Researcher: The target is a DUF1652 domain-containing protein from Pseudomonas fluorescens: MFLSALELRNIVESSFLPKRCQCTLSPDLLMTVKVYSDGETDQVDLLKTGIDAKSLNGCREINDLIATLRSDMQDRASIQTLHPDRQAL

The starting nanobody, numbered sequentially along its chain, is: QVQLQESGGGLVQAGGSLRLSCAASGSISGILGMGWYRQAPGKQRELVAAIFIMAFAPYANSVKGRFTISRDNAANTVYLQMNSLKPEDTAVYYCNVHEILASGRTEEYWGQGTQVTVSS

Predicted complex (target, then binder):
Amino acid sequence: MFLSALELRNIVESSFLPKRCQCTLSPDLLMTVKVYSDGETDQVDLLKTGIDAKSLNGCREINDLIATLRSDMQDRASIQTLHPDRQAL
Amino acid sequence: QVQLQESGGGLVQAGGSLRLSCAASGSISGILGMGWYRQAPGKQRELVAAIFIMAFAPYANSVKGRFTISRDNAANTVYLQMNSLKPEDTAVYYCNVHEILASGRTEEYWGQGTQVTVSS
């Protein structure tokens, strides 16, 4: 087996330092990643649910996940800065 | 494009040590992770050690306590310090690098491989 659940969670959580990140796995191996904003706030920069951890069976898949999560976090922050709660301009 | 240059392989007696290096060069946007794989004749390629963006480094169980992976981010270089080598460590060792592009997409690169031979 490539990685334990604990190792996978450690990799994902550490990938966002210094931001606080909480990574959890359900019994069905569905991963949730929550990344908090900088500073003394509970504001969330990213919440991603439903990640199939069973598909993360190699370094490539894990690095692809991290790249996707970081891109999604930047896109969400840009959208909320310009158009909070609005889909269209 | 990223080019990988591996070095440090060779022939060593059991109980000896080797240090592998892999330098990434070219037009590099950023590196998410680096790792070492090995392939012995007639076997599938297996992960030896990886090191991710914040220095967390998983190892194969067969090398824990004997091998140490490290990276020098300023030099875009990954190292594998191999101590207490055994004949079972004989294989071609491959460097692996995952680049993150400005677009947010990833690219994967492999070295050409370096032979490590451990004689009894």

Modeller: The structures and effects described here come from a prediction model, and real binding may differ.

Researcher: What does P58L do in the binder's CDR2?

Modeller: It is predicted to strengthen binding and is carried forward. Pro58 contacts the target's Leu3, while leucine also reaches Glu7 and Ile11. That wider nonpolar contact probably outweighs the loss of a hydrogen bond between binder His98 and target Asn63.

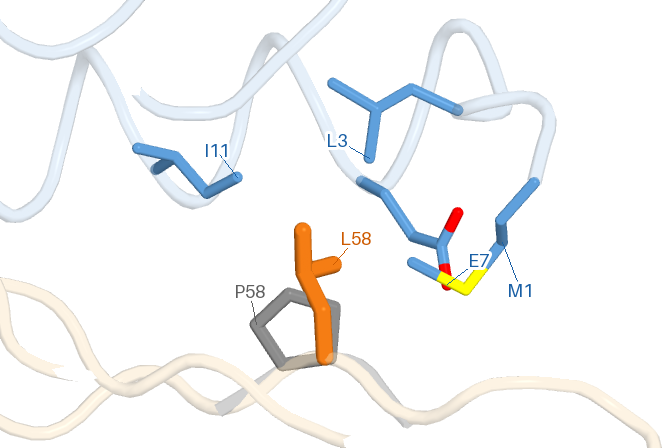
P58L beside target Leu3, Glu7 and Ile11, with the old side chain gray, the new one orange and target residues blue. Dashes in these pictures mark polar contacts in a single prediction; the text goes by what most predictions agree on, which may be fewer bonds.

Researcher: And F52K, in the same loop?

Modeller: The mutant ranks far lower, and the model cannot place it reliably. Phe52 lies against the target's Ile11, Ile62 and Asn63, a largely nonpolar patch that probably suits a charged lysine poorly.

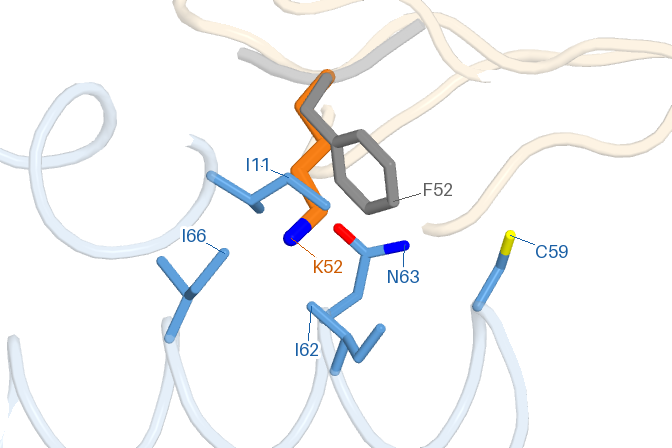
F52K laid onto the earlier design's pose, near target Ile11, Ile62 and Asn63.

Researcher: How does A50R in CDR2 fare?

Modeller: The predicted effect is strongly negative, again without a trustworthy binding position. Ala50 only grazes the target's Cys59, and there may be no room for a long, charged arginine.

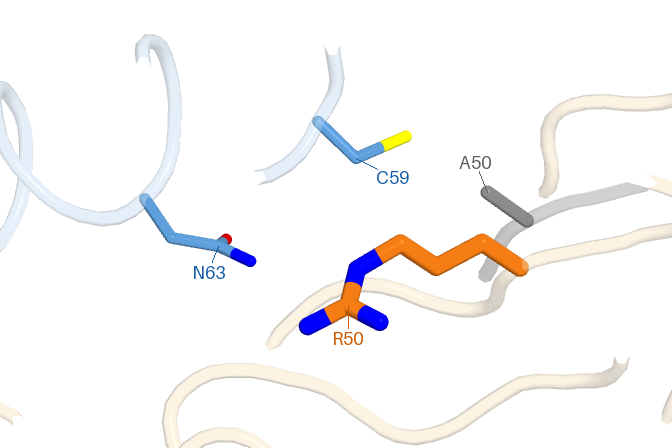
A50R near target Cys59 and Asn63.

Researcher: What about I100E, in CDR3?

Modeller: This ranks higher and joins Leu58 in the best design so far. Isoleucine rests against the target's Ala67, whereas glutamate forms a salt bridge with Arg70, a plausible source of the gain. The binder's Gly33 backbone also gains a hydrogen bond to target Asn63.

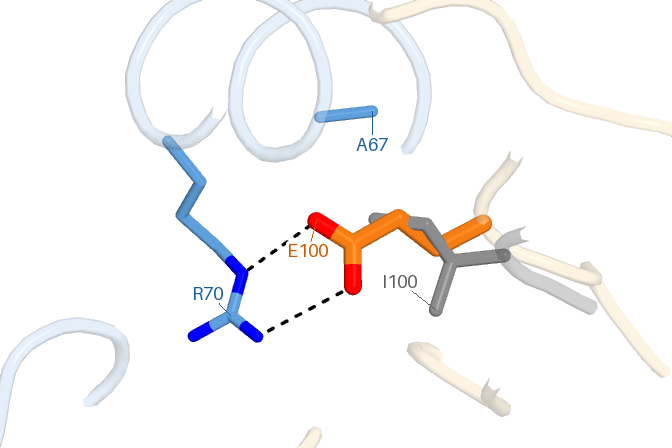
I100E with target Ala67 and Arg70.

Researcher: What happens with L58Y?

Modeller: It is predicted to weaken binding greatly. Tyrosine keeps the target's Ile11 but trades Glu7 for Asn10, and the binder's Gly33 loses its hydrogen bond. The larger ring may shift how the nanobody sits.

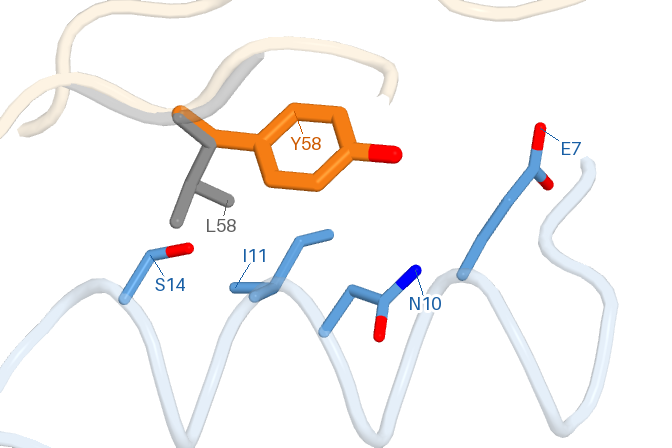
L58Y, with the old binder laid onto the new pose, near target Glu7, Asn10 and Ile11.

Researcher: And M54G+T106S, in CDR2 and CDR3?

Modeller: The predicted effect is positive, so both are kept. Glycine gives up methionine's contact with target Leu17 and only brushes Ser14. Ser106 hydrogen-bonds to target Asp64 as threonine does, and adds a bond through its backbone. Binder Arg105 also gains a salt bridge to Asp64. The richer polar network may help, but neither substitution can be credited alone.

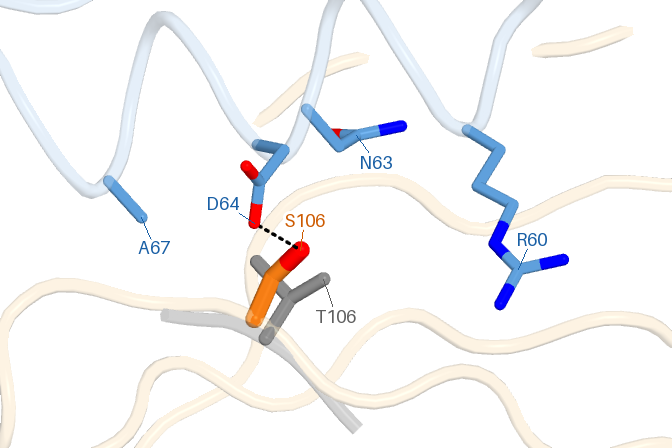
T106S near target Arg60, Asn63, Asp64 and Ala67.

Researcher: How does L58Y+S106R compare with that?

Modeller: It ranks worse. Tyr58 leaves the target's Ile11 for Phe2 and Leu3. Arg106 hydrogen-bonds to target Thr68 instead of Asp64, while binder Glu100 loses its salt bridge and Gly104 its backbone bonds to Thr68. Tyrosine's earlier result makes it a suspect, though arginine may contribute.

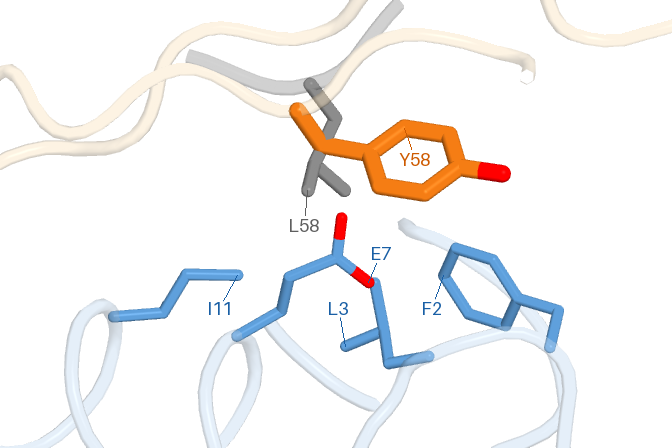
L58Y with target Phe2, Leu3, Glu7 and Ile11.

Researcher: What about S106V?

Modeller: The ranking is essentially unchanged, and serine stays. Valine gives up the hydrogen bonds to target Asp64 but contacts Arg60 and bonds to it through the backbone. Binder His98 regains its bond to target Asn63 as Gly33 loses its own, so the exchanges may balance.

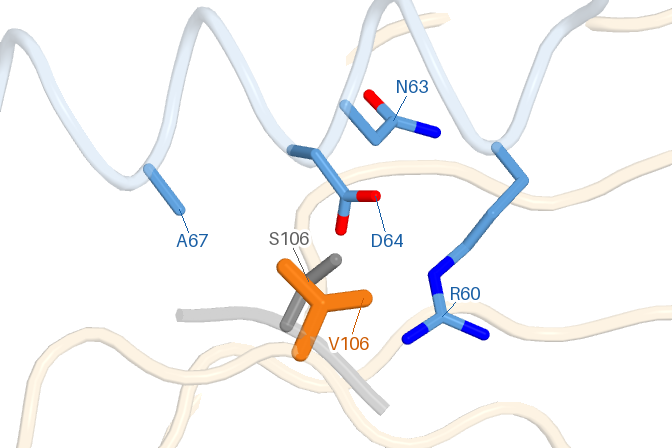
S106V near target Arg60 and Asp64.

Researcher: And H98Y, in CDR3?

Modeller: The predicted effect is neutral, so histidine remains. Tyrosine keeps the contacts with target Arg60 and Asn63, adds Cys59 and hydrogen-bonds to the Arg60 backbone, while binder Glu108 loses touch with Arg60. Extra contacts need not improve a design.

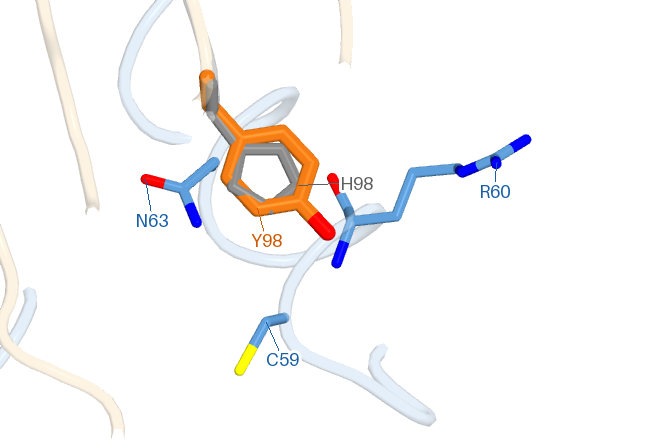
H98Y with target Cys59, Arg60 and Asn63.

Researcher: What comes of L32M+G54A, in CDR1 and CDR2?

Modeller: The pair is predicted to weaken binding. Met32 adds target Ile66 to leucine's contacts with Asn63 and Ala67, and Ala54 sits more snugly against Ser14. These contacts do not explain the decline, and either substitution could be responsible.

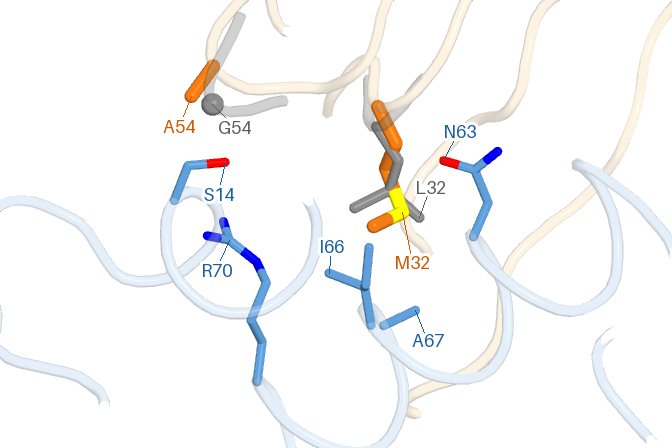
L32M and G54A near target Ser14, Asn63, Ile66 and Ala67.

Researcher: And L32F by itself?

Modeller: That mutant ranks far worse. The ring keeps target Ala67 and reaches Ile66 and Arg70, but leaves Asn63, as does the neighbouring Gly33 of the binder. An aromatic group may be too bulky to let CDR1 settle against this helix.

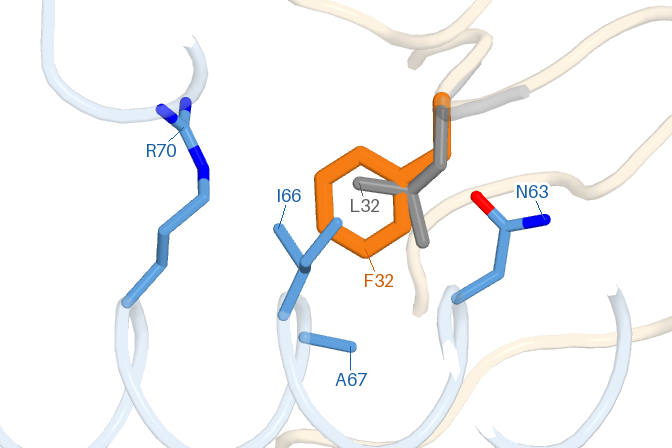
L32F with target Asn63, Ile66, Ala67 and Arg70.

Researcher: What does F52Y do?

Modeller: Its predicted effect is negative. Tyrosine contacts the same target residues as phenylalanine, Ile11, Ile62 and Asn63, so the contacts give no clear reason. Placing a hydroxyl in nonpolar surroundings may carry a cost.

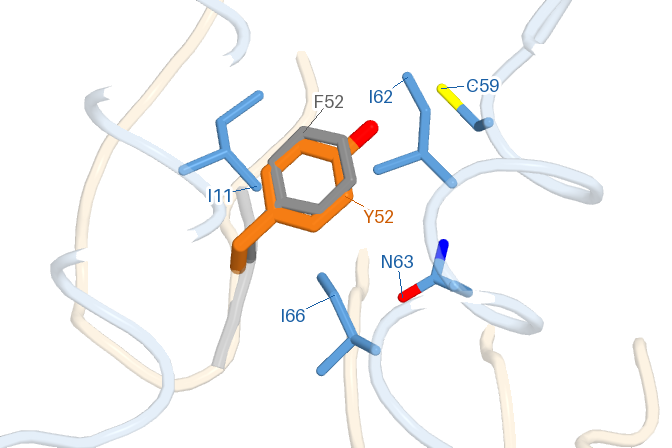
F52Y near target Ile11, Ile62 and Asn63.

Researcher: How about F56Y+H98N, in CDR2 and CDR3?

Modeller: It ranks about level with the best design so far and is not kept. Tyr56 gains a hydrogen bond to target Asn10 and retains Ile11, but loses Glu7. The smaller Asn98 keeps target Asn63 and loses Arg60. Both may be tolerated, or their effects may cancel.

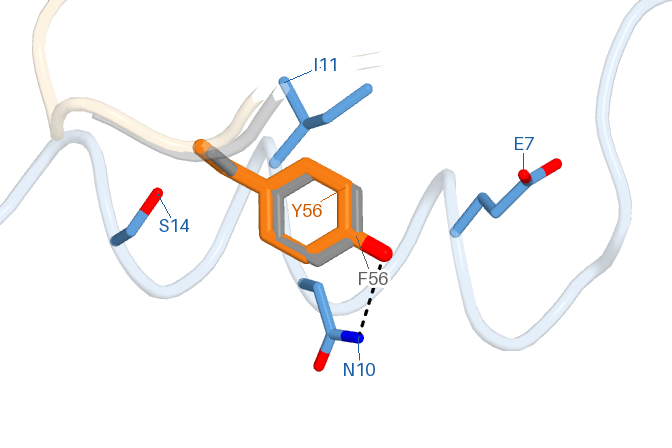
F56Y with target Glu7, Asn10 and Ile11.

Researcher: And R105K, in CDR3?

Modeller: Predicted binding hardly changes, and arginine stays. Lysine keeps the positive charge but only skims target Asp64 and Ala67, without the salt bridge. That bridge therefore seems dispensable.

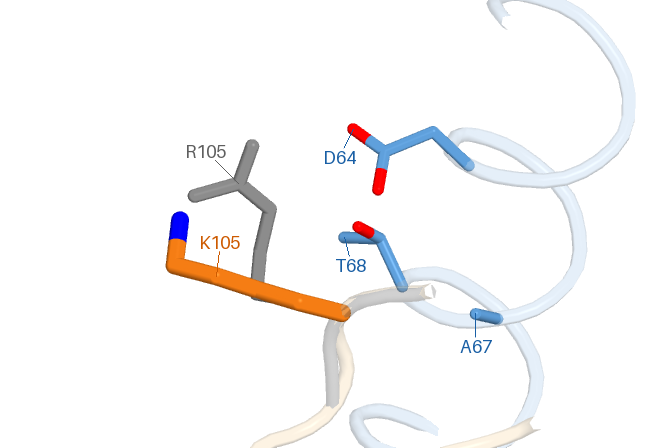
R105K near target Asp64 and Ala67.

Researcher: What is the effect of L32W+F52W?

Modeller: The mutant ranks much lower. Trp32 extends its contacts to target Ile66 and Arg70. Trp52 hydrogen-bonds to Asn63 but swaps Ile62 for Cys59, and binder Leu58 comes away from target Glu7 and Ile11. The large rings probably disturb the fit, though their shares cannot be separated.

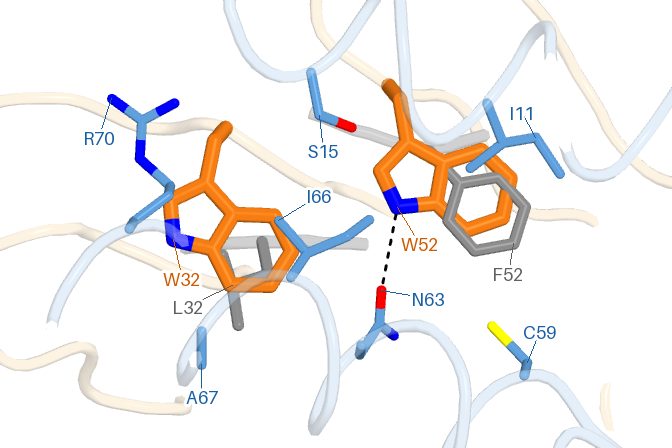
L32W and F52W near target Ile11, Cys59, Asn63, Ile66 and Arg70.

Researcher: What about F56Y alone?

Modeller: It ranks about the same, so phenylalanine stays. Tyrosine preserves the contacts with target Glu7, Asn10 and Ile11 and adds a hydrogen bond to Asn10. That bond may merely replace one with water.

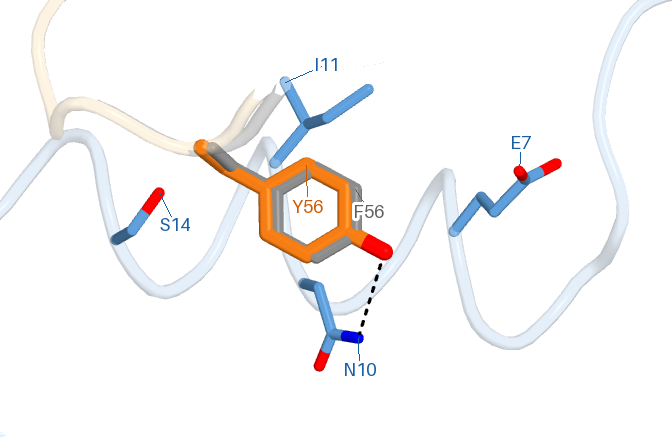
F56Y beside target Glu7, Asn10 and Ile11.

Researcher: And F52L?

Modeller: This is predicted to weaken binding sharply. Leucine contacts target Cys59 in place of Ile11, Ile62 and Asn63, and binder Leu32, Gly33 and Phe56 also lose contacts. Being nonpolar is apparently not enough, and the site seems to need phenylalanine's size and flat shape.

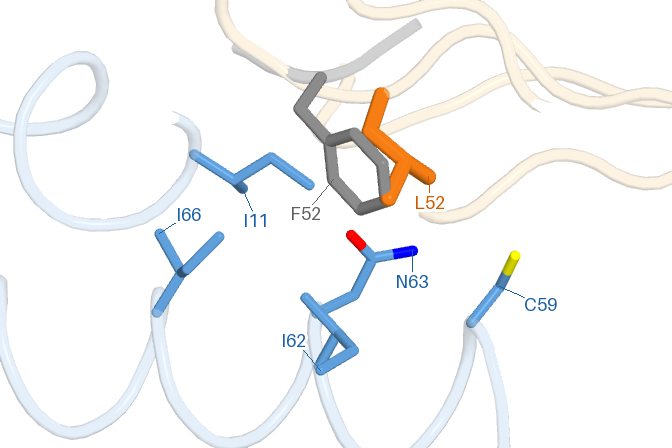
F52L near target Ile11, Cys59, Ile62 and Asn63.

Researcher: Which design is best overall?

Modeller: The one carrying M54G+P58L+I100E+T106S ranks far better than the start and has a confidently predicted interface: QVQLQESGGGLVQAGGSLRLSCAASGSISGILGMGWYRQAPGKQRELVAAIFIGAFALYANSVKGRFTISRDNAANTVYLQMNSLKPEDTAVYYCNVHEELASGRSEEYWGQGTQVTVSS

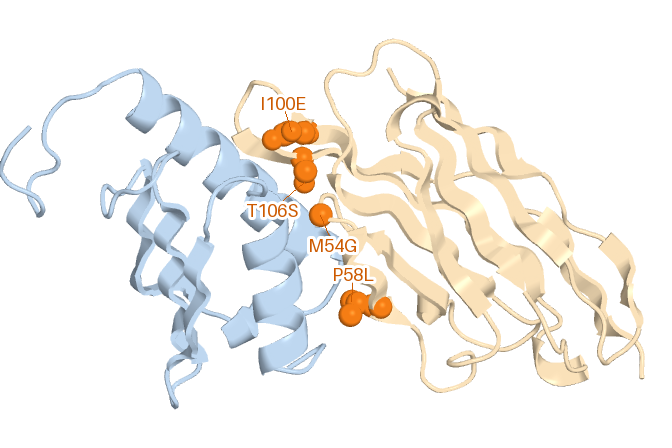
The final complex, with the target pale blue, the binder pale orange and side chains that differ from the start as orange spheres.

Researcher: What does this target want from a binder?

Modeller: The predictions favor closely fitted nonpolar side chains against its helices. On the binder, that means Phe52 against target Ile11, Ile62 and Asn63, Leu58 against Glu7 and Ile11, and Leu32 against Asn63 and Ala67. Either phenylalanine or tyrosine suits binder position 56, beside target Asn10 and Ile11.

In CDR3 they favor glutamate at 100, paired with the target's Arg70. Gly54 and Ser106 are favored together, although valine does as well at 106, and positions 98 and 105 also tolerate some change. The substitutions to avoid are arginine at 50, lysine, leucine or tyrosine at 52, tyrosine at 58, phenylalanine at 32, and tryptophans at 32 and 52 together.